User: I'm looking at a nanobody against an HMA domain-containing protein from an unclassified Spirochaetota.
Target sequence: MGCKYRRERKEIKGHASSMVIIKFRDELDEEKFARVKGILASDPKVRDIHYRGKKISFQAGDGADLDFLVDVLEKNSFLIEE
Starting nanobody sequence: QVQLQESGGGLVQPGGSLRLSCAASGRTISGDSVSWFRQAPGKEREFVAVASGRDGSTFYADSVQGRFTVSRDDAKNTVYLQMNSLKPEDTAVYYCAILGLDPVNELRRYWGQGTQVTVSS

Modelled complex:
């Protein structure tokens, strides 16, 4: 079982959750974090959401819709730092 | 590494049309959302449109809704922005972008070089 997953190393090794970090342009506080967490937690594959400074981190299970989540975040004025 | 190259910009009169292309290499963009942004002189880069690779949905900034149409041709690994009824305020450098994780799992937007659109009489 485990050996087969290692042979498919490319873009399809989403069988395990991955740590994802998003760095925003502005500092987060408890109020902003609550809003960001609400958006991220709408995806059931997103877990373990934390923040520190400008960064938010979470675990994303296979198939988490990162493009959609970022689109929603940015439409709500949470802009990713370049 | 993904590389994005915009093309199709130029000088056009108010009311005119242009079609921009964003050709990707180094990565198949099928399944990825591809966004268009623009930056006018002295202003911050602003969102214009996005073509979702997941469900085919599109979203537009209010300022371009009804005038711009984003589309994708996954077989050519290319995204297009059809711009109609152009106005002087559409003058900007237009960029396409996609999201990806860097080696330390930080989510980053990868940008093309940009193509200049100038709407002027």
């Amino acid at each position: 079982m485990g050996c087969k997953y290692r042979r498919e190393r490319k873009e399809i090794k989403g069988h395990a959750s991955s740590m994802v970090i998003i760095k925003f342009r502005d500092e987060l506080d408890e109020e902003k974090f609550a809003r960001v967490k609400g958006i991220l937690a709408s995806d059931p594959k997103v877990r373990d959401i934390h923040y520190r400074g400008k960064k938010i981190s979470f675990q994303a299970g296979d198939g988490a819709d990162l493009d959609f989540l970022v689109d929603v975040l940015e439409k709500n004025s949470f802009l990713i730092e370049e | 590494q993904v590389q994005l190259q915009e093309s199709g910009g130029g000088l056009v009169q108010p009311g005119g049309s242009l079609r921009l292309s964003c050709a990707a290499s180094g990565r198949t963009i099928s399944g990825d959302s591809v966004s268009w942004f623009r930056q006018a002189p002295g202003k911050e880069r602003e969102f214009v449109a996005v073509a979702s690779g997941r469900d085919g949905s599109t979203f537009y900034a209010d300022s371009v809704q009804g005038r711009f149409t984003v589309s994708r041709d996954d077989a050519k690994n290319t995204v297009y922005l059809q711009m109609n009824s152009l106005k002087p305020e559409d003058t900007a450098v237009y960029y396409c972008a996609i999201l990806g994780l860097d080696p330390v799992n930080e989510l980053r937007r990868y940008w093309g070089q940009g193509t200049q659109v100038t709407v002027s009489s």
Where on the target does it sit?

Model: On a face with two characters. One part is acidic: D65, D67, D71, E74 and E82. The other is a greasy strand, V20 to I22, with V70 nearby, and the lysines K55 and K75 lie at the edges. On the nanobody, CDR1 places D32 and S33 by D67. In CDR2, R54 forms a salt bridge with D65 and F59 rests on K75. CDR3 does the most: N105 and L107 pair backbone to backbone with I21, E106 forms a salt bridge with K55, and R109 does so with E74 and E82. Residues are numbered straight along each chain, not by an antibody scheme. Everything said here about binding is a prediction read from modelled structures, not a measurement.

User: Take S33Y, R54Y and R109V together. Does that mutant bind the target more tightly or more loosely than the starting design, which is the best design so far?

Model: In the starting design, S33 packs against D67. R54 bridges to D65 and its side chain hydrogen-bonds to the backbone of A64, while R109 bridges to E74 and E82. The mutant is predicted to bind far more loosely, so the start remains the best design. The model finds no placement it can trust, so there are no new contacts to read. A likely reason is the loss of two positive charges facing acidic residues, though the three changes can't be separated.

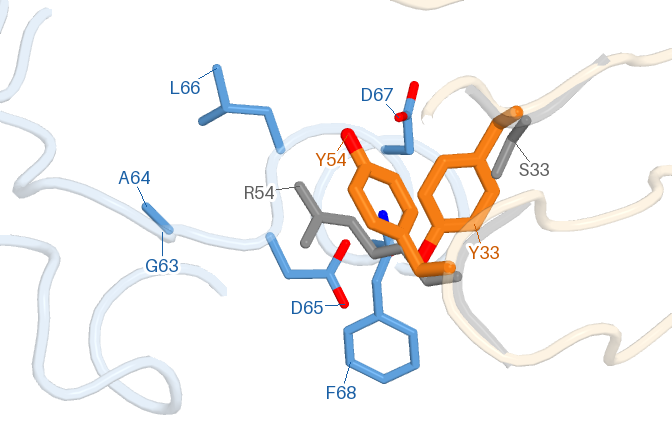
Close-up of S33Y and R54Y near target residues G63, A64, D65, L66, D67 and F68, with old side chains gray, new ones orange and the target's residues blue; the variant is laid onto the earlier design's pose. Each close-up shows one of several predicted models, with close polar atoms joined by dashes; some don't hold up in repeat predictions, and the text doesn't count them.

User: Would D32Y, N105G and L107I strengthen the grip?

Model: D32 sits close to D67, and both are negative. N105 packs on M19 and pairs through its backbone with I21; L107 pairs with I21 too and packs on I22. Yes, the predicted grip is stronger, and this mutant becomes the best design so far. The pose shifts. Y32 only grazes D67, G105 keeps the backbone pairing, and I107 now reaches V20, I22 and V70. S33 gains hydrogen bonds to D67 and D71. Removing the like charge at 32 and gaining greasy contact at 107 may both help, but the changes came together.

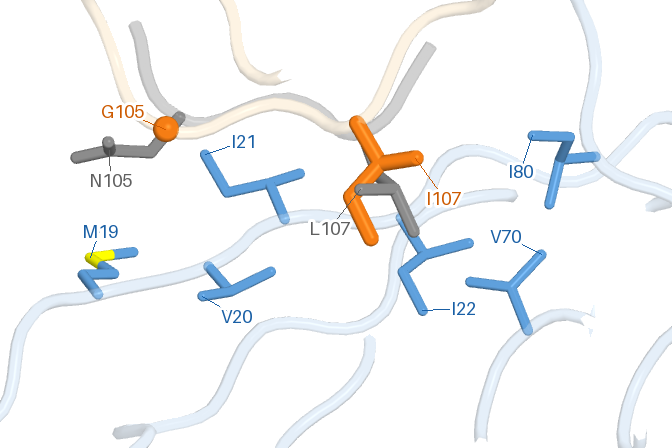
Close-up of L107I and N105G near target residues M19, V20, I21, I22, V70 and I80.

User: Claim: the R109F, Y110S mutant and the best design so far bind about equally. True or false?

Model: R109 bridges to E74 and packs on I80, while Y110 has no steady contact with the target. False; the mutant is predicted to bind far worse, and the best design stands. No dependable pose comes out of the model. Phenylalanine is large but uncharged, so it can't replace the salt bridge, which may be the main loss.

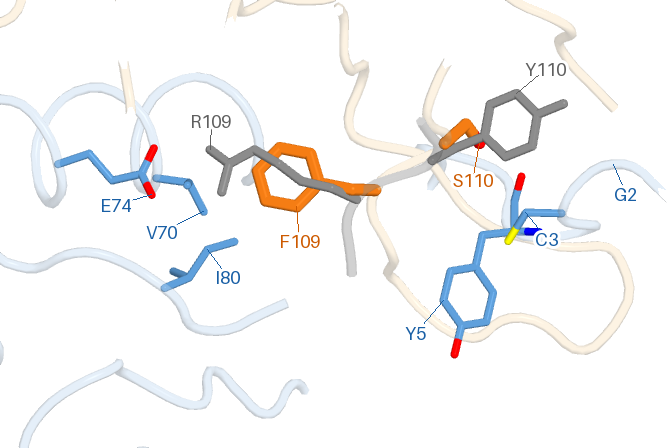
Close-up of R109F and Y110S near target residues G2, C3, Y5, V70, E74 and I80, with the variant laid onto the earlier design's pose.

User: In what direction, if any, does R108L move binding?

Model: R108 makes only slight contact with E82. The predicted direction is downward, by a large step, so the change is dropped. The mutant's pose can't be relied on. This change was made alone, so the loss belongs to it, but such a light contact doesn't explain its size.

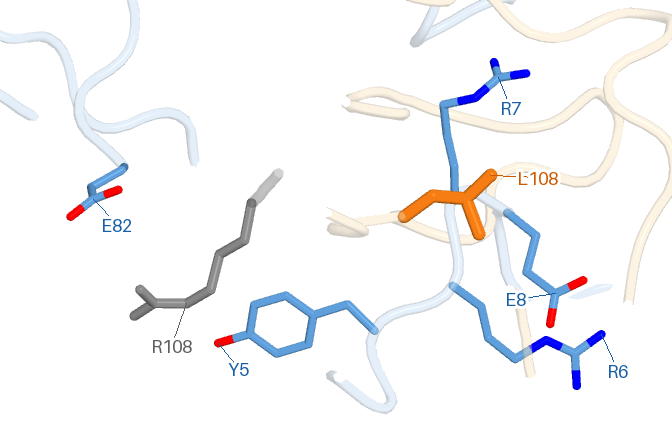
Close-up of R108L near target residues Y5, R6, R7, E8 and E82, with the variant laid onto the earlier design's pose.

User: What verdict do you give Y32L with I98A?

Model: Y32 brushes D67, and I98 has no steady target contact. Unfavourable: binding is predicted to go down, and the best design is unchanged. L32 touches D67 just as lightly and A98 still touches nothing steadily. The pose shifts, though, and S33 swaps its hydrogen bonds to D67 for simple packing. That exchange may cost something, but the contacts don't say which change is responsible.

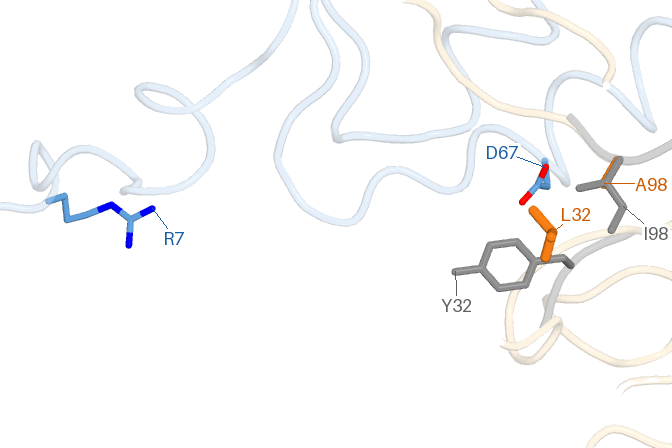
Close-up of Y32L and I98A near target residues R7 and D67.

User: I'm worried I98M might wreck binding. Should I be?

Model: I98 makes no steady contact with the target. No, the change is predicted to improve binding, and the mutant becomes the best design so far. M98 makes no steady contact either, so the interface doesn't show where the gain comes from.

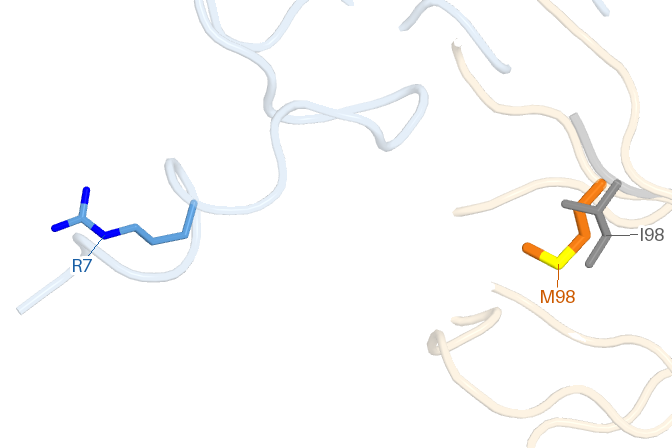
Close-up of I98M near target residue R7.

User: Does the Y32D, T58A, I107L mutant bind more tightly or more loosely than the best design so far?

Model: In the current model, Y32 hydrogen-bonds to E11 and packs on E11, I12 and K13. T58 touches nothing steadily. I107 packs on I12, V20, I22 and V70 and pairs through its backbone with I21. More loosely, by the prediction, so the best design is kept. The pose shifts: D32 lies near D67, L107 keeps its pairing but packs only on I22, and R54 loses F68. Putting a negative charge back beside D67 is a plausible cause, though the three changes are not separated.

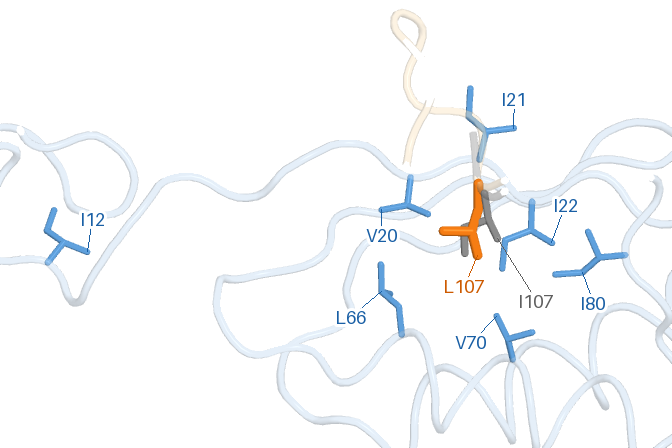
Close-up of I107L near target residues I12, V20, I21, I22, L66, V70 and I80.

User: Would G53R and G100A strengthen the grip?

Model: Both glycines touch the target lightly, G53 at K13 and G100 at K10 and I12. No, the predicted grip is far weaker, and the pair is not carried forward. The pose shifts, neither new residue makes a steady contact, and CDR1 loses its hold on E11, I12 and K13. Added bulk where glycine sat may be what disturbs the fit; which position matters more is open.

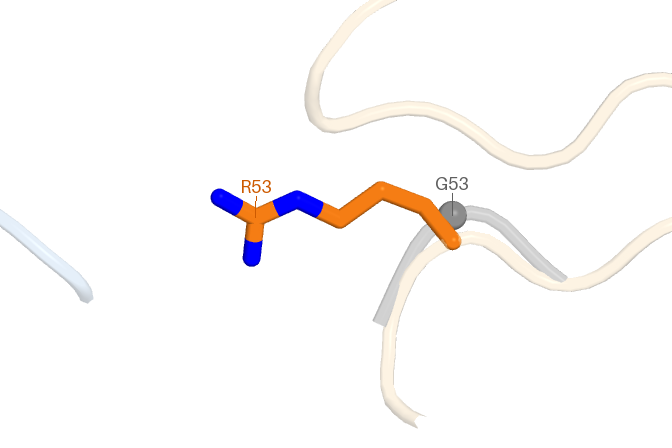
Close-up of G53R, with the old binder laid onto the new pose and no target residue close enough to be drawn.

User: Claim: with Y32R and F59R, binding stays about equal. True or false?

Model: Y32 hydrogen-bonds to E11 and packs on E11, I12 and K13, and F59 packs on K75. False; the mutant is predicted to bind better, and it becomes the best design so far. The pose shifts. R32 forms a salt bridge with D67, and R59 forms one with D71 while still packing on K75. The contacts to E11, I12 and K13 are given up. Two positive charges meeting two acidic residues is the likely reason, with the credit shared.

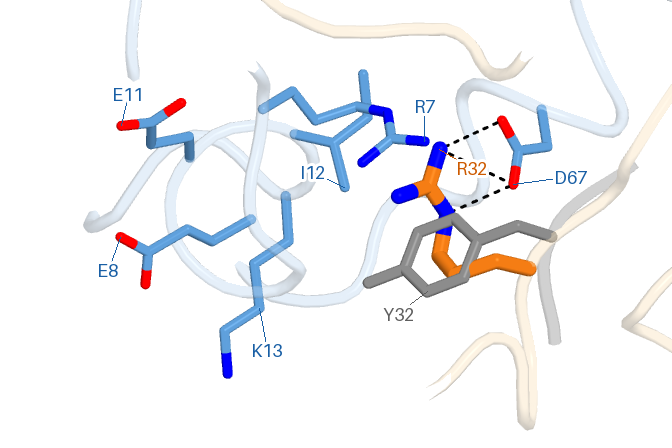
Close-up of Y32R near target residues R7, E8, E11, I12, K13 and D67.

User: In what direction do R54E and I107F move binding?

Model: R54 bridges to D65 and packs on F68. I107 packs on V20 and I22 and pairs with I21. Downward, and far, is the prediction, so the best design holds. The model can't place this mutant with confidence. E54 would set a negative charge against D65, a likely part of the problem, but I107F changed as well.

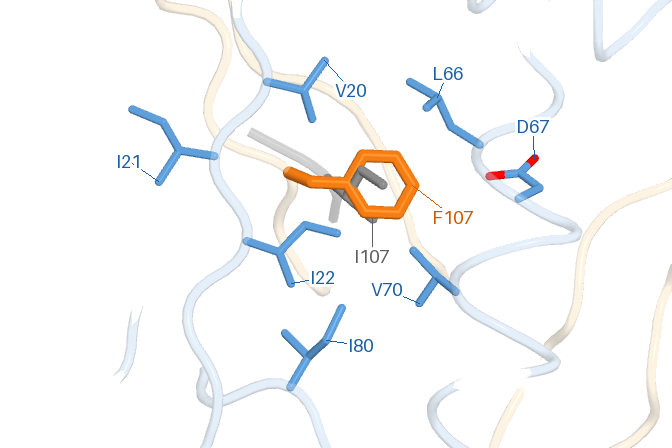
Close-up of I107F near target residues V20, I21, I22, L66, D67, V70 and I80.

User: And the verdict on G105R with R109H?

Model: G105 pairs backbone to backbone with I21. R109 bridges to E74 and E82 and packs on I80 and E82. Unfavourable: predicted binding drops a long way, and the best design stays. Again no pose is firm enough to interpret. Histidine is mostly uncharged at neutral pH, so it probably answers the two glutamates poorly; the large, charged G105R may add to the harm.

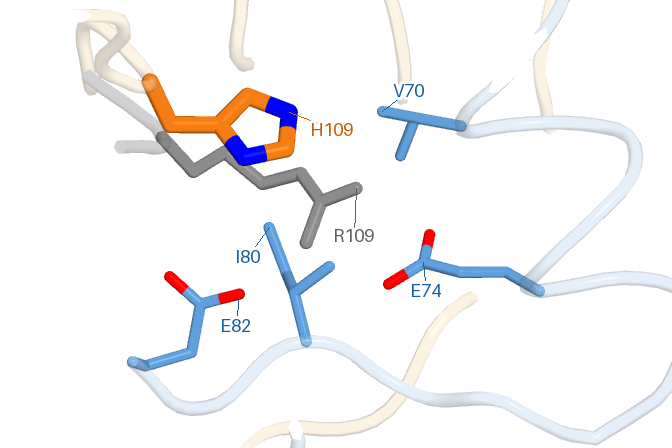
Close-up of R109H near target residues V70, E74, I80 and E82, with the variant laid onto the earlier design's pose.

User: Should I worry that M98R wrecks binding?

Model: M98 has no steady target contact. No, the change seems to leave predicted binding alone, and the best design is kept as it was. The pose shifts, but R98 makes no steady contact either, which fits a flat result.

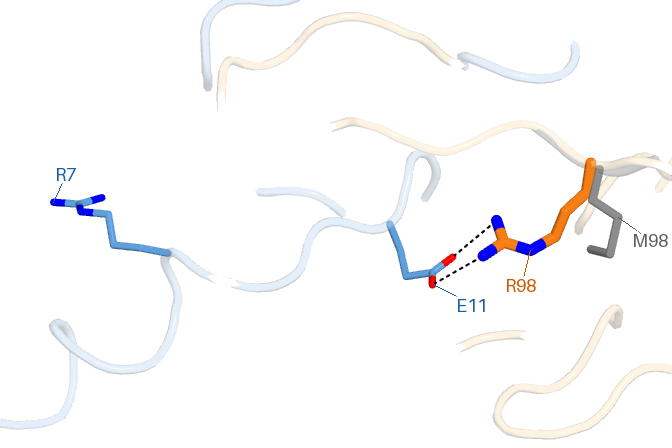
Close-up of M98R near target residues R7 and E11.

User: Does the R59F, M98I, D102N mutant bind more tightly or more loosely?

Model: R59 bridges to D71 and packs on K75, M98 has no steady contact, and D102 only skims Y5. More loosely, the model predicts, so the mutant is set aside. F59 still packs on K75 but has no charge for D71, and N102 loses its light touch. S33 gains a hydrogen bond to D71. Losing the salt bridge is a reasonable explanation, though M98I and D102N may contribute.

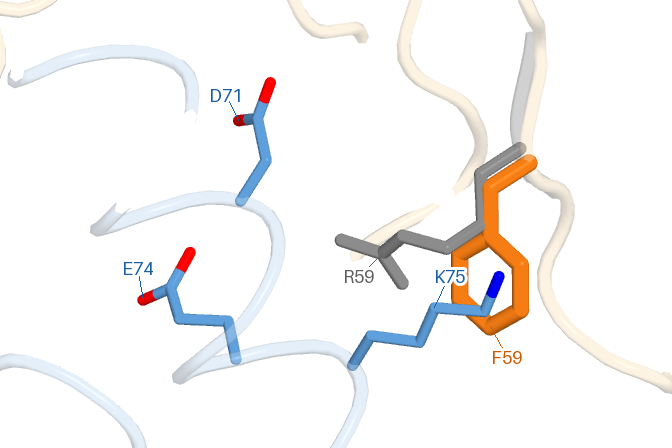
Close-up of R59F near target residues D71, E74 and K75.

User: Would I107D strengthen the grip?

Model: I107 packs on V20 and I22 and pairs through its backbone with I21. No, the predicted grip is far weaker, and the best design remains. The model offers no reliable pose. This is a lone change, so the loss is its own: a charged side chain probably suits this greasy spot badly.

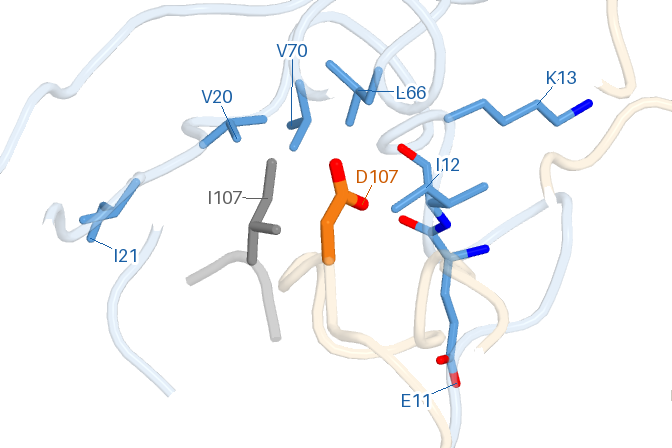
Close-up of I107D near target residues E11, I12, K13, V20, I21, L66 and V70, with the variant laid onto the earlier design's pose.

User: Claim: G105P with I107W binds about as well as the best design so far. True or false?

Model: Both old residues pair with I21 through their backbones, and I107 also packs on V20 and I22. False; it is predicted to bind far worse, and nothing is carried forward. The pose is too uncertain to describe. Proline stiffens the backbone and tryptophan is much bulkier than isoleucine, so either could upset this stretch.

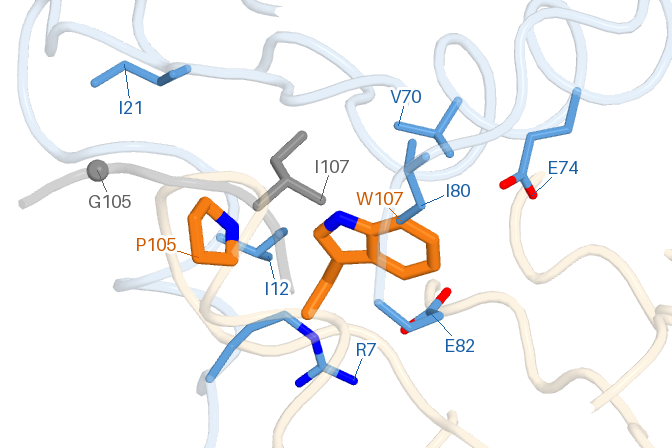
Close-up of I107W and G105P near target residues R7, I12, I21, V70, E74, I80 and E82, with the variant laid onto the earlier design's pose.

User: In what direction do L99I and E106W move it?

Model: L99 packs on V70. E106 packs on I21 and bridges to K55. No clear direction; predicted binding stays put, and so does the best design. The pose shifts. I99 packs on D67 and V70, and W106 lies on I21, K23 and K55. R59 loses its bridge to D71, while L101 gains V20. Gains and losses may roughly cancel.

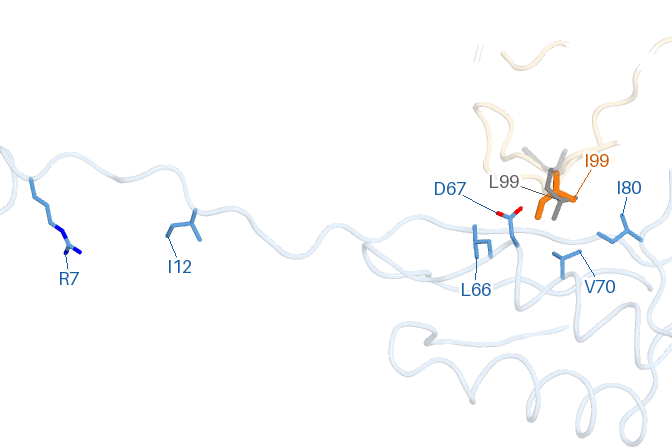
Close-up of L99I near target residues R7, I12, L66, D67, V70 and I80.

User: What verdict for R54Y, M98R and L99G?

Model: R54 bridges to D65 and packs on F68, M98 has no steady contact, and L99 packs on V70. Unfavourable: predicted binding falls far, and the best design is kept. In a shifted pose, Y54 packs on G63 and D65 and its side chain hydrogen-bonds to the backbone of G63. G99 barely reaches D67. M98R was flat alone, so suspicion falls on the lost charge at 54 and the lost greasy side chain at 99, not separated here.

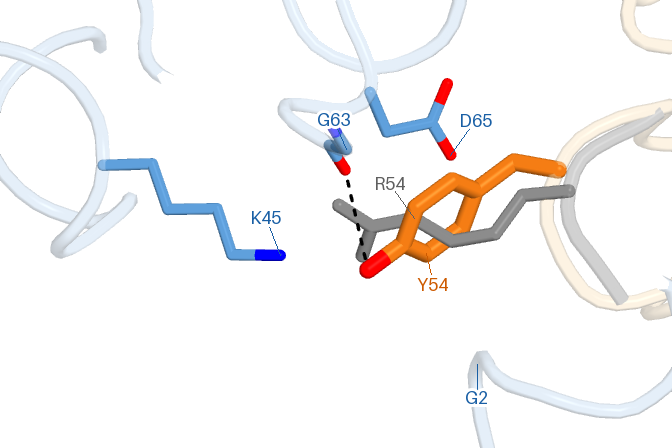
Close-up of R54Y near target residues G2, K45, G63 and D65, with the old binder laid onto the new pose.

User: Should L101D worry me?

Model: L101 makes light contact with Y5, V20 and L66. Yes, binding is predicted to worsen greatly, so the change is rejected. D101 packs on Y5, the pose shifts, and R32 loses its salt bridge with D67. It is a lone change, and swapping a greasy side chain for a charged one near V20 and L66 is the likely fault.

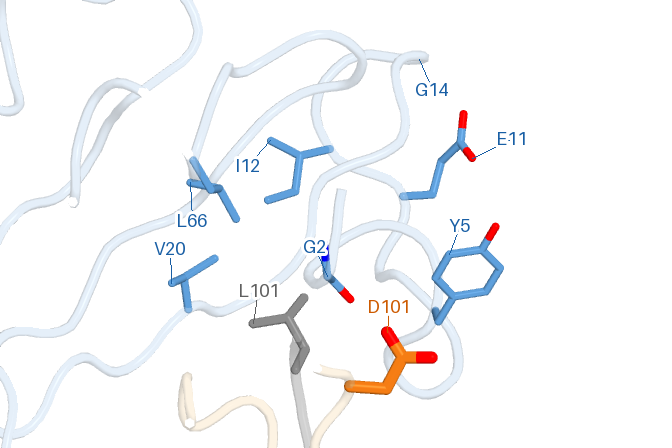
Close-up of L101D near target residues G2, Y5, E11, I12, G14, V20 and L66.

User: So which design ends up best, and what does this target want from a binder?

Model: The best overall is the mutant that brought in Y32R and F59R. It differs from the start by D32R, F59R, I98M, N105G and L107I, and is predicted to bind far better.
Final nanobody sequence: QVQLQESGGGLVQPGGSLRLSCAASGRTISGRSVSWFRQAPGKEREFVAVASGRDGSTRYADSVQGRFTVSRDDAKNTVYLQMNSLKPEDTAVYYCAMLGLDPVGEIRRYWGQGTQVTVSS

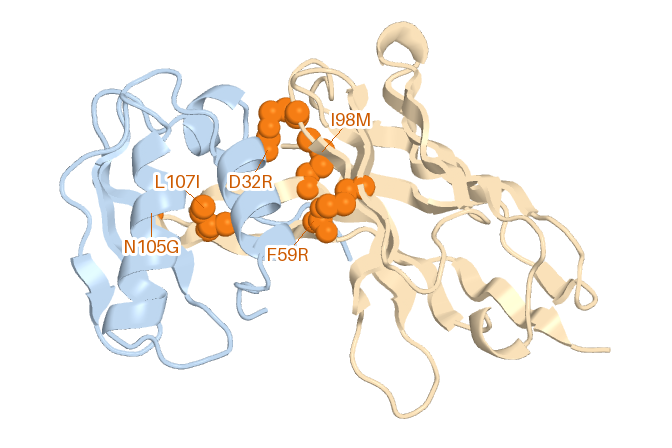
The whole final complex, with the target pale blue, the binder pale orange and the side chains that differ from the start shown as orange spheres.

User: And the lessons?

Model: The predictions favor positive charge against the acidic patch. Keep arginine at 54 for D65 and at 109 for E74 and E82: every replacement tried at either was far worse, though always alongside other changes. Arginine at 32 and 59, facing D67 and D71, came with a gain as a pair. Avoid aspartate at 32, beside D67.

Against the strand, position 107 wants a mid-sized greasy side chain, and isoleucine looks best. Aspartate failed there alone; phenylalanine and tryptophan failed in company. Keep glycine at 105, where arginine and proline both came with large losses, and leucine at 101, where aspartate alone did great harm.

Glycines 53 and 100 are safer left alone, as is R108, though its contacts don't show why. Position 98 is more forgiving: methionine was predicted better than isoleucine, and arginine matched methionine. Position 106 also has some freedom, since tryptophan there, together with L99I, left binding about level. All of this is what the models favor; whether any of these designs really binds is unknown.